# Minibinder design against a TerB family protein

The starting design was an 81-residue minibinder that laid two helices against a TerB family tellurite resistance protein from Phaeodactylibacter sp.

Target: MQHDWTYDEFSTFAMLYATSINTDVEPEDEELIRKRVDEATFRKMKEVFQNCSDIKCIDILRAYHDKYMADEPSRQRLLDDVRKLFEADEKYTNFERELVHMFKMVL

Starting binder: MSEEIKEVIKKLADEIKKEFSKDSKNIKTKKGRERAMKKYVRAKILLSALKEKSDLDEEVLELIDGIIKILEEKFEELKAA

This is the structural model for those sequences.
């Protein structure tokens, strides 16, 4: 793990990955994510995300497990942020929602 | 964890058929099919990552492998269409 991400950076990366499970991240989903953090953080994490393969994204997120997901309150903070994002947008199919469920379980 | 994974696997098996039917009916271009194929690739990647869990029993691993095979078949059917 070469960079020591803040929670805002980590959660932004996680949300970008989660919303791209359907397709490329759509402008509506990007706007919801952008509103959660400052512009510099969003732009940094979008660039990092765009240069990572799916497998690499999972590896990076798992590397932050001990920092942000080691205890249940910290884990639920991230999972709640992801859940709220998907509840704000009702366009996802049941298949895509199961992919998000698996993503949460993998972390 | 093992029971939660089984529930997801059962739901996913049902939802794959529904999702593929929608994609087959609604997607008319090669570019559109390529975008839809990404969902099946990601499902395989996530299932493979779940198999790395150290507490999964053989029954769960076999169920995951079965779903991965179905996803590969649907991926190839979309690719060939």

Binder helix 1 ran along target Phe95, Glu98, His101, Met102 and Met105. Helix 2 shared that largely hydrophobic surface and also reached target Ser20, Asp54 and Arg62. Every structure and binding outcome here came from prediction, and none was measured. Each candidate carried two swaps in the binder and was compared with the current lead, initially the starting design.

1. All told, p.Glu19Tyr with p.Leu50Asn was predicted to bind more weakly. Tyr19, on helix 1, kept contact with target Phe95 but lost the hydrogen bond to Thr93. Asn50, on helix 2, hydrogen-bonded to the backbone of target Met102 but left Val106. A polar amide may have suited this greasy patch poorly.

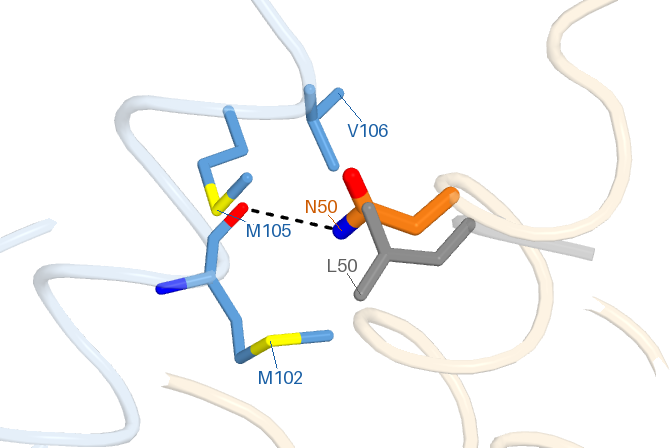
Close-up of p.Leu50Asn with target Met102, Met105 and Val106, showing the old side chain in gray, the new one in orange and target residues in blue. Each close-up shows one of several predicted models, with close polar atoms joined by dashes; the discussion ignores those that don't recur across predictions.

2. The pair p.Ile45Lys and p.Leu50Trp probably made a worse binder, going by the prediction. Ile45 had rested on target Asp54 and Ile55, whereas lysine only grazed Asp54. Trp50 reached target Tyr17, Ile21, Ile58 and Phe103, and the pose shifted, suggesting that the ring was too bulky for the original fit.

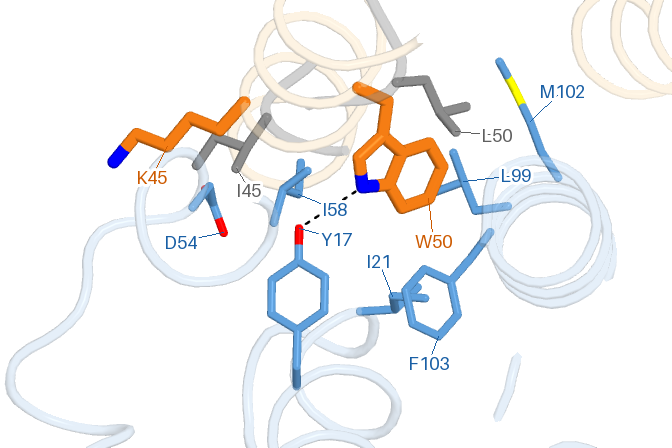
Swaps p.Leu50Trp and p.Ile45Lys near target Tyr17, Ile21, Asp54 and Phe103, with the old binder laid onto the new pose.

3. In predicted binding, p.Leu12Ala with p.Tyr40Phe was a step backward. Leu12, on helix 1, had covered target Phe95 and Met102, which alanine was too short to do. Phe40 met target Phe95 as tyrosine had, so the lost leucine packing seemed the likelier cause.

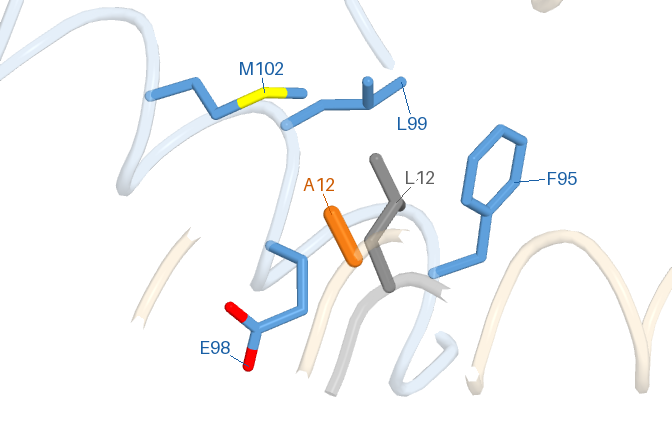
Swap p.Leu12Ala with target Phe95, Glu98, Leu99 and Met102.

4. When p.Ile5Leu and p.Ser21Glu were introduced, modelled binding was greatly weakened. Leu5 kept target Met105 and added Val106, while loop position 21 had no lasting contact before or after. Binder Glu4, Val8 and Ile45 each lost some packing, but the contacts did not explain so large a drop.

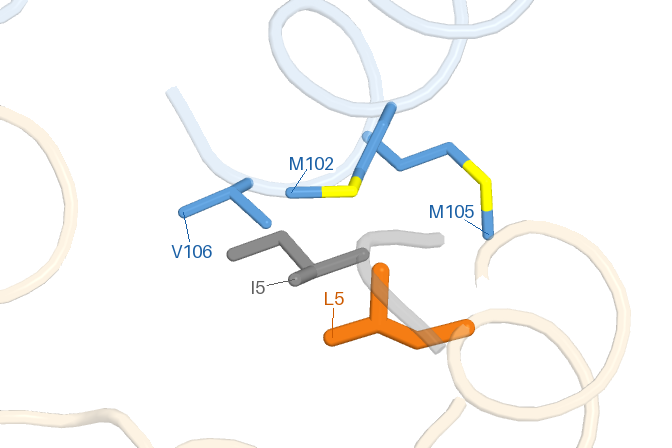
Swap p.Ile5Leu with target Met102, Met105 and Val106, the old binder laid onto the new pose.

5. Computationally, the binder carrying p.Glu15Asn and p.Glu52Phe bound far less favorably than the current lead. Asn15 still lay against target Asn94 and Phe95. Phe52 gave up the salt bridge to target Arg62 and found no replacement, and binder Lys38 lost its bridge to target Asp24. Weaker charge pairing may have contributed.

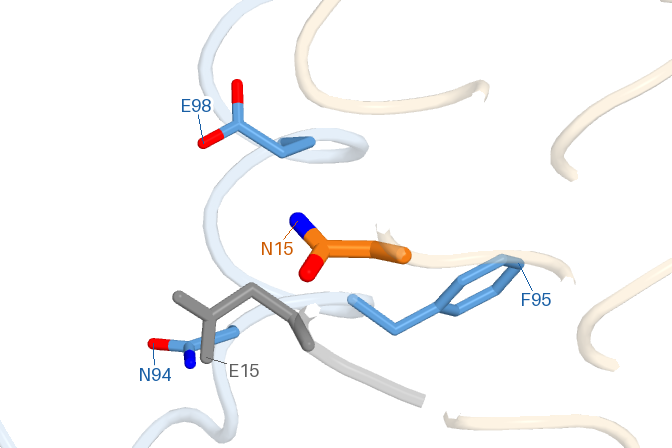
Swap p.Glu15Asn with target Asn94, Phe95 and Glu98.

6. Overall, p.Glu15Met with p.Lys53Leu was predicted to bind much more weakly. No reliable pose emerged, so the new contacts were unknown. Glu15 had rested on target Asn94 and Phe95, and Lys53 had hydrogen-bonded to the backbone of target Met105, which a leucine side chain cannot do.

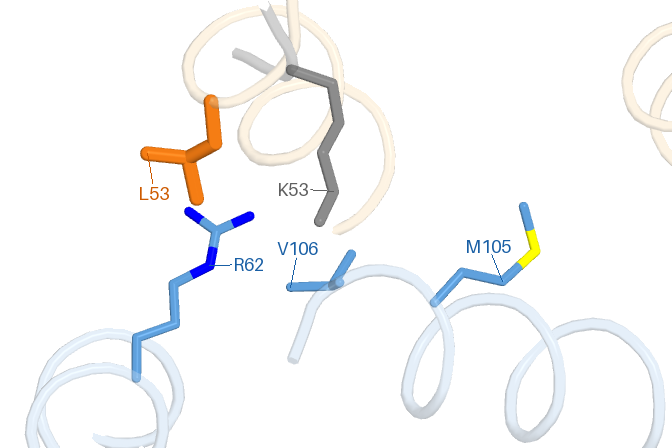
Swap p.Lys53Leu with target Arg62, Met105 and Val106, the variant laid onto the earlier pose.

7. Combining p.Arg42Tyr and p.Leu46Val probably gave a far worse binder, one the prediction could not place with confidence. Arg42 had bonded to target Ser20 and Asp54, and Leu46 had nestled against Leu99, Met102 and Phe103. Losing either the charge or the hydrophobic reach could have unseated helix 2.

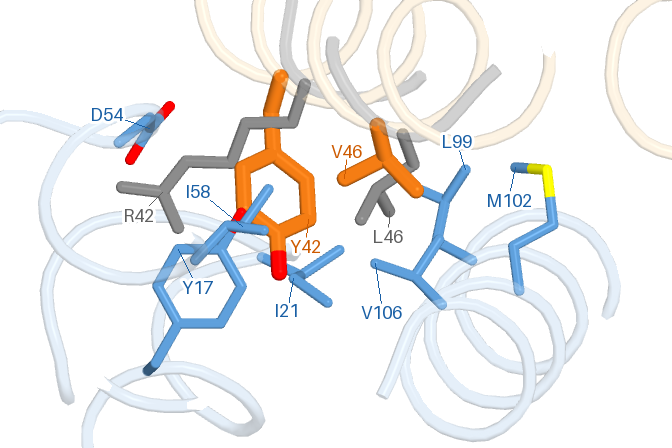
Swaps p.Arg42Tyr and p.Leu46Val near target Ile21, Asp54, Leu99 and Met102, the variant laid onto the earlier pose.

8. For predicted binding, p.Glu19Ile with p.Glu52Trp was a large step backward. The placement was too uncertain to read. Neither hydrophobic side chain could have reproduced its predecessor's polar link, from Glu19 to target Thr93 or from Glu52 to target Arg62.

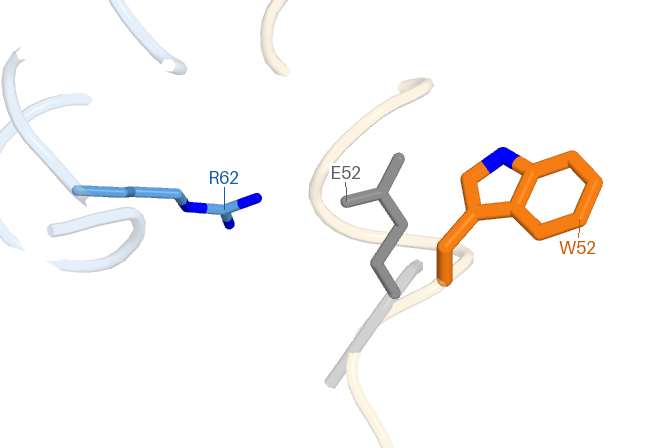
Swap p.Glu52Trp with target Arg62, the variant laid onto the earlier pose.

9. With p.Leu46Ile and p.Leu50Phe in place, computed binding fell sharply. Both kept their hydrophobic partners, including target Met102, yet binder Lys38 and Ala49 lost their links to target Asp24 and Arg62. Altered branching or extra bulk may have changed how helix 2 sat.

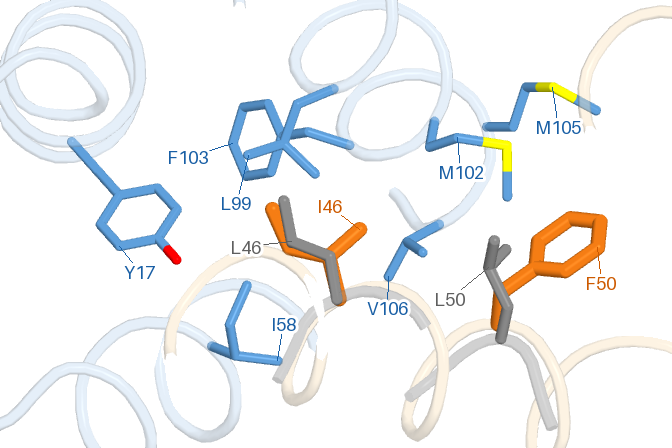
Swaps p.Leu46Ile and p.Leu50Phe with target residues including Leu99, Met102, Phe103 and Val106.

10. Computationally, p.Glu15Arg with p.Ala49Asp compared very unfavorably with the current lead. No dependable pose was found. One swap reversed the charge beside target Asn94 and Phe95, and the other put a carboxylate where alanine had touched target Val106. Either could have disturbed the fit.

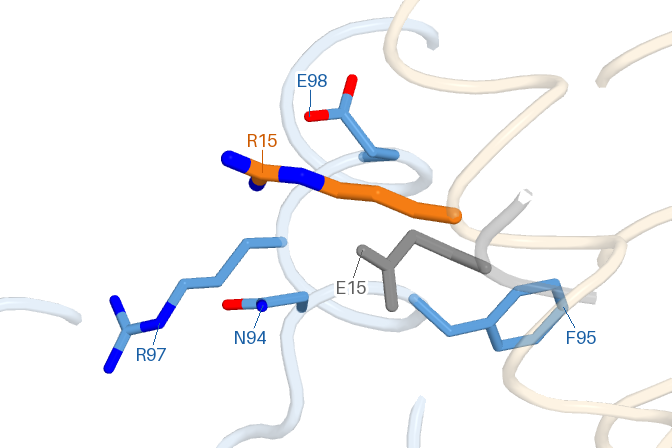
Swap p.Glu15Arg with target Asn94, Phe95, Arg97 and Glu98, the variant laid onto the earlier pose.

11. All told, p.Val41Ser with p.Lys53Tyr was predicted to bind more strongly, and it became the current lead. Position 41 had no steady contact either way. Tyr53 left target Met105 and Val106 to hydrogen-bond with Asp59 and lie against Arg62, which lost its bridge to binder Glu52. Aromatic rings pair well with arginine, making Tyr53 the likelier contributor.

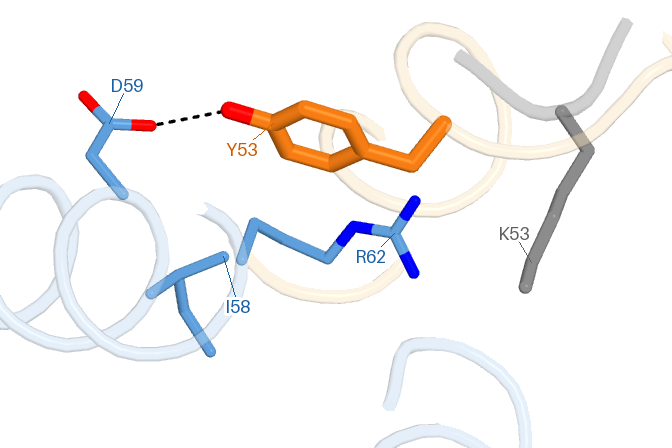
Swap p.Lys53Tyr with target Ile58, Asp59 and Arg62, the old binder laid onto the new pose.

12. The pair p.Lys11Phe and p.Lys38Met was probably neutral for modelled binding and was not kept. Phe11 retained target Glu98 and added Asn94, while position 38 went from brushing target Asp24 to brushing Asp54. Binder Tyr53 lost its bond to target Asp59, so that bond may have been dispensable.

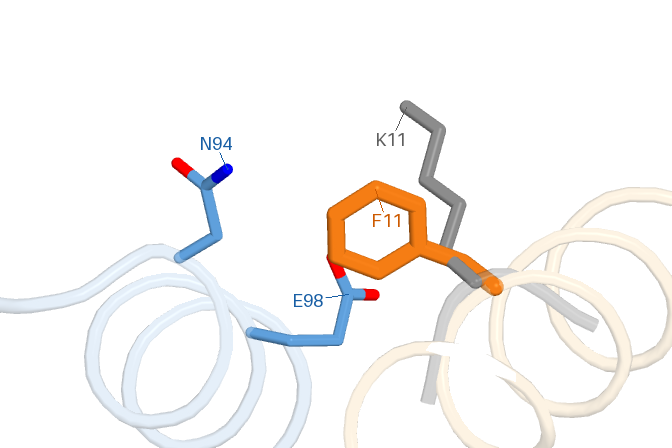
Swap p.Lys11Phe with target Asn94 and Glu98.

13. In terms of predicted binding, p.Glu15Asn with p.Leu46Arg was a major setback. The binder had no trustworthy placement. Burying arginine against target Leu99, Met102 and Phe103 would probably have been costly, although Asn15 had also appeared in candidate 5 and could not be cleared.

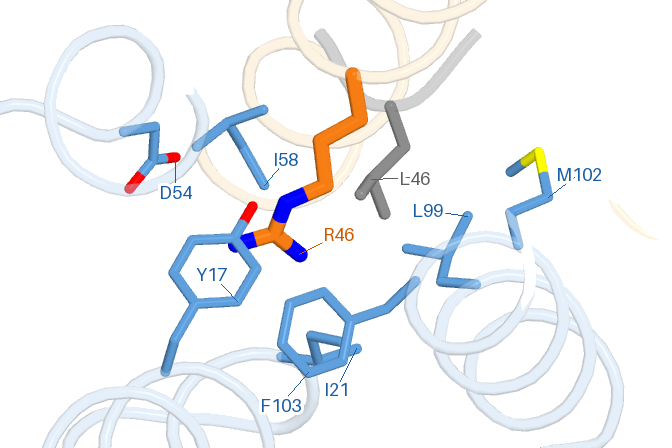
Swap p.Leu46Arg near target Leu99, Met102 and Phe103, the variant laid onto the earlier pose.

14. When p.Glu4Asp and p.Tyr53Lys entered the current lead, expected binding was greatly weakened. The shorter Asp4 lost the hydrogen bond to target His101 and scarcely reached Met105. Lys53 returned to the backbone of target Met105, and binder Glu52 regained its bridge to target Arg62, which apparently did not make up for the losses.

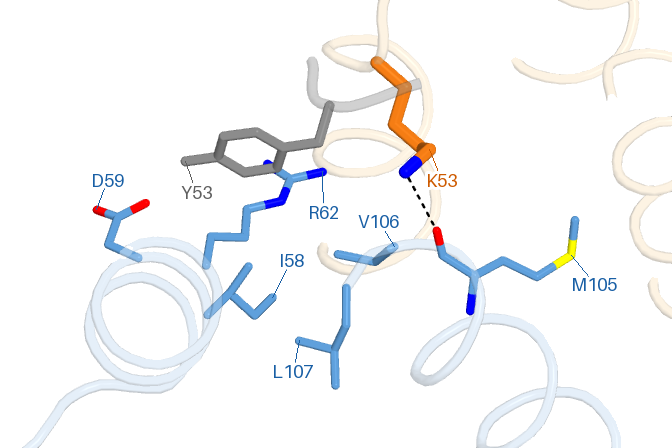
Swap p.Tyr53Lys with target residues including Asp59, Arg62 and Met105.

15. Computationally, the binder carrying p.Glu19Asp and p.Tyr53Gln bound less favorably than the current lead. Asp19 withdrew from target Thr93, Phe95 and the like-charged Glu96. Gln53 bonded to the backbone of target Met105 and Val106, but that seemed a poor substitute for a ring against Arg62.

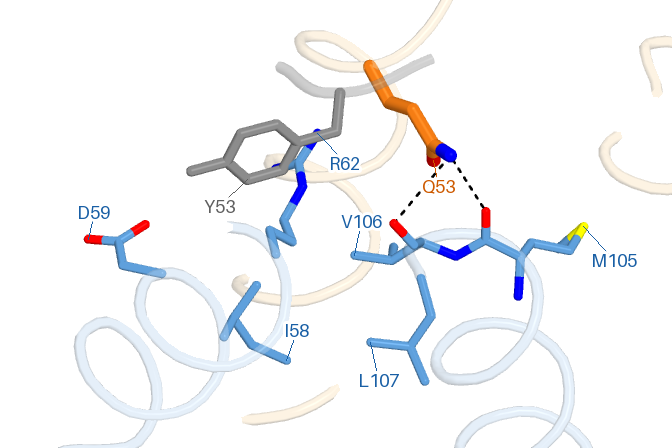
Swap p.Tyr53Gln with target residues including Asp59, Arg62, Met105 and Val106.

16. On balance, p.Glu19Asp with p.Leu50Val was predicted to bind more strongly, and it became the current lead. Asp19 again drew back, possibly easing repulsion from target Glu96, and binder Lys11 formed a salt bridge with target Glu98. Val50 only skimmed target Met102, Met105 and Val106, perhaps leaving room for the helices to settle. Candidate 15 shared Asp19, so that swap alone did not ensure a gain.

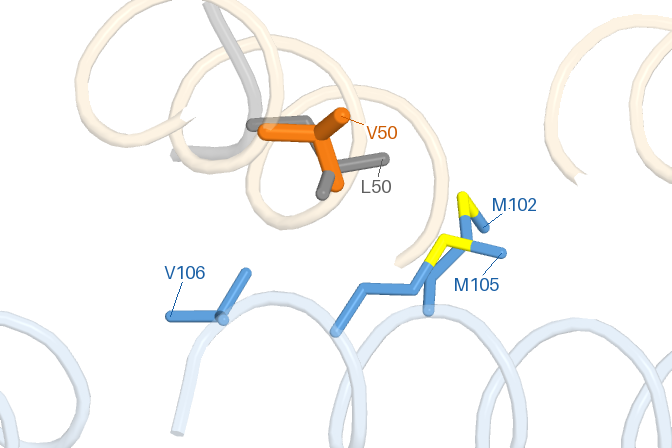
Swap p.Leu50Val with target Met102, Met105 and Val106.

17. The pair p.Lys38Arg and p.Arg42Lys was probably a neutral change in computed binding and was not kept. Arg38 made glancing contact with target Thr23, where lysine had made no steady contact. Lys42 preserved a hydrogen bond to target Ser20 and the bridge to Asp54, suggesting that either long, positive side chain could serve.

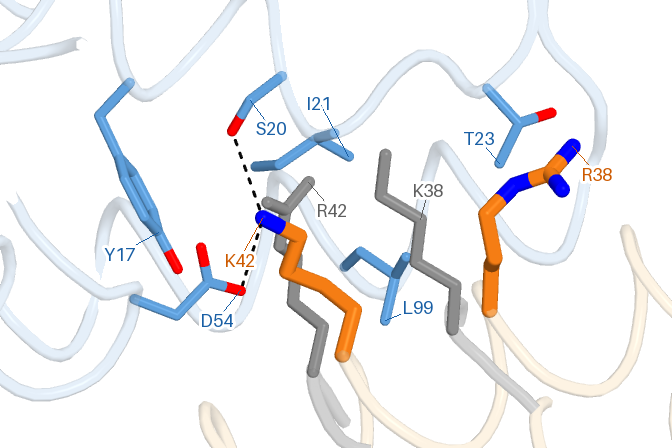
Swaps p.Arg42Lys and p.Lys38Arg with target residues including Ser20, Thr23 and Asp54.

Candidate 16 was the best design overall, carrying p.Glu19Asp, p.Val41Ser, p.Leu50Val and p.Lys53Tyr. It had a confidently modelled interface and was predicted to bind far better than the starting design.

Final binder: MSEEIKEVIKKLADEIKKDFSKDSKNIKTKKGRERAMKKYSRAKILLSAVKEYSDLDEEVLELIDGIIKILEEKFEELKAA

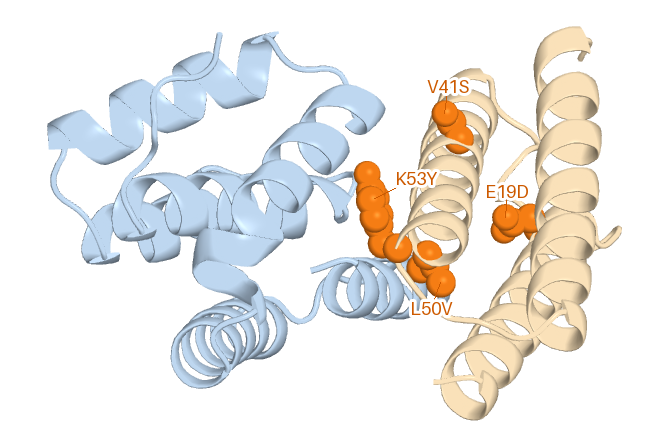
The whole final complex, with the target in pale blue, the binder in pale orange and the side chains that differ from the start as orange spheres.

Because swaps came in pairs, preferences at single positions remained inferences. The predictions favored hydrophobic cover for target Phe95, Leu99, Met102 and Phe103, centered on binder Leu12 and Leu46, with small nonpolar side chains at binder positions 49 and 50. Around that core they favored a long positive side chain at 42 for target Ser20 and Asp54, tyrosine at 53 against target Arg62, and glutamate at 15 beside target Asn94 and Phe95. Binder positions 11 and 38 appeared tolerant. The changes to avoid, on these predictions, were shortening Leu12, replacing Glu15 or Leu46, putting charge at 49, putting asparagine at 50, and placing aromatic rings at 42, 50 or 52.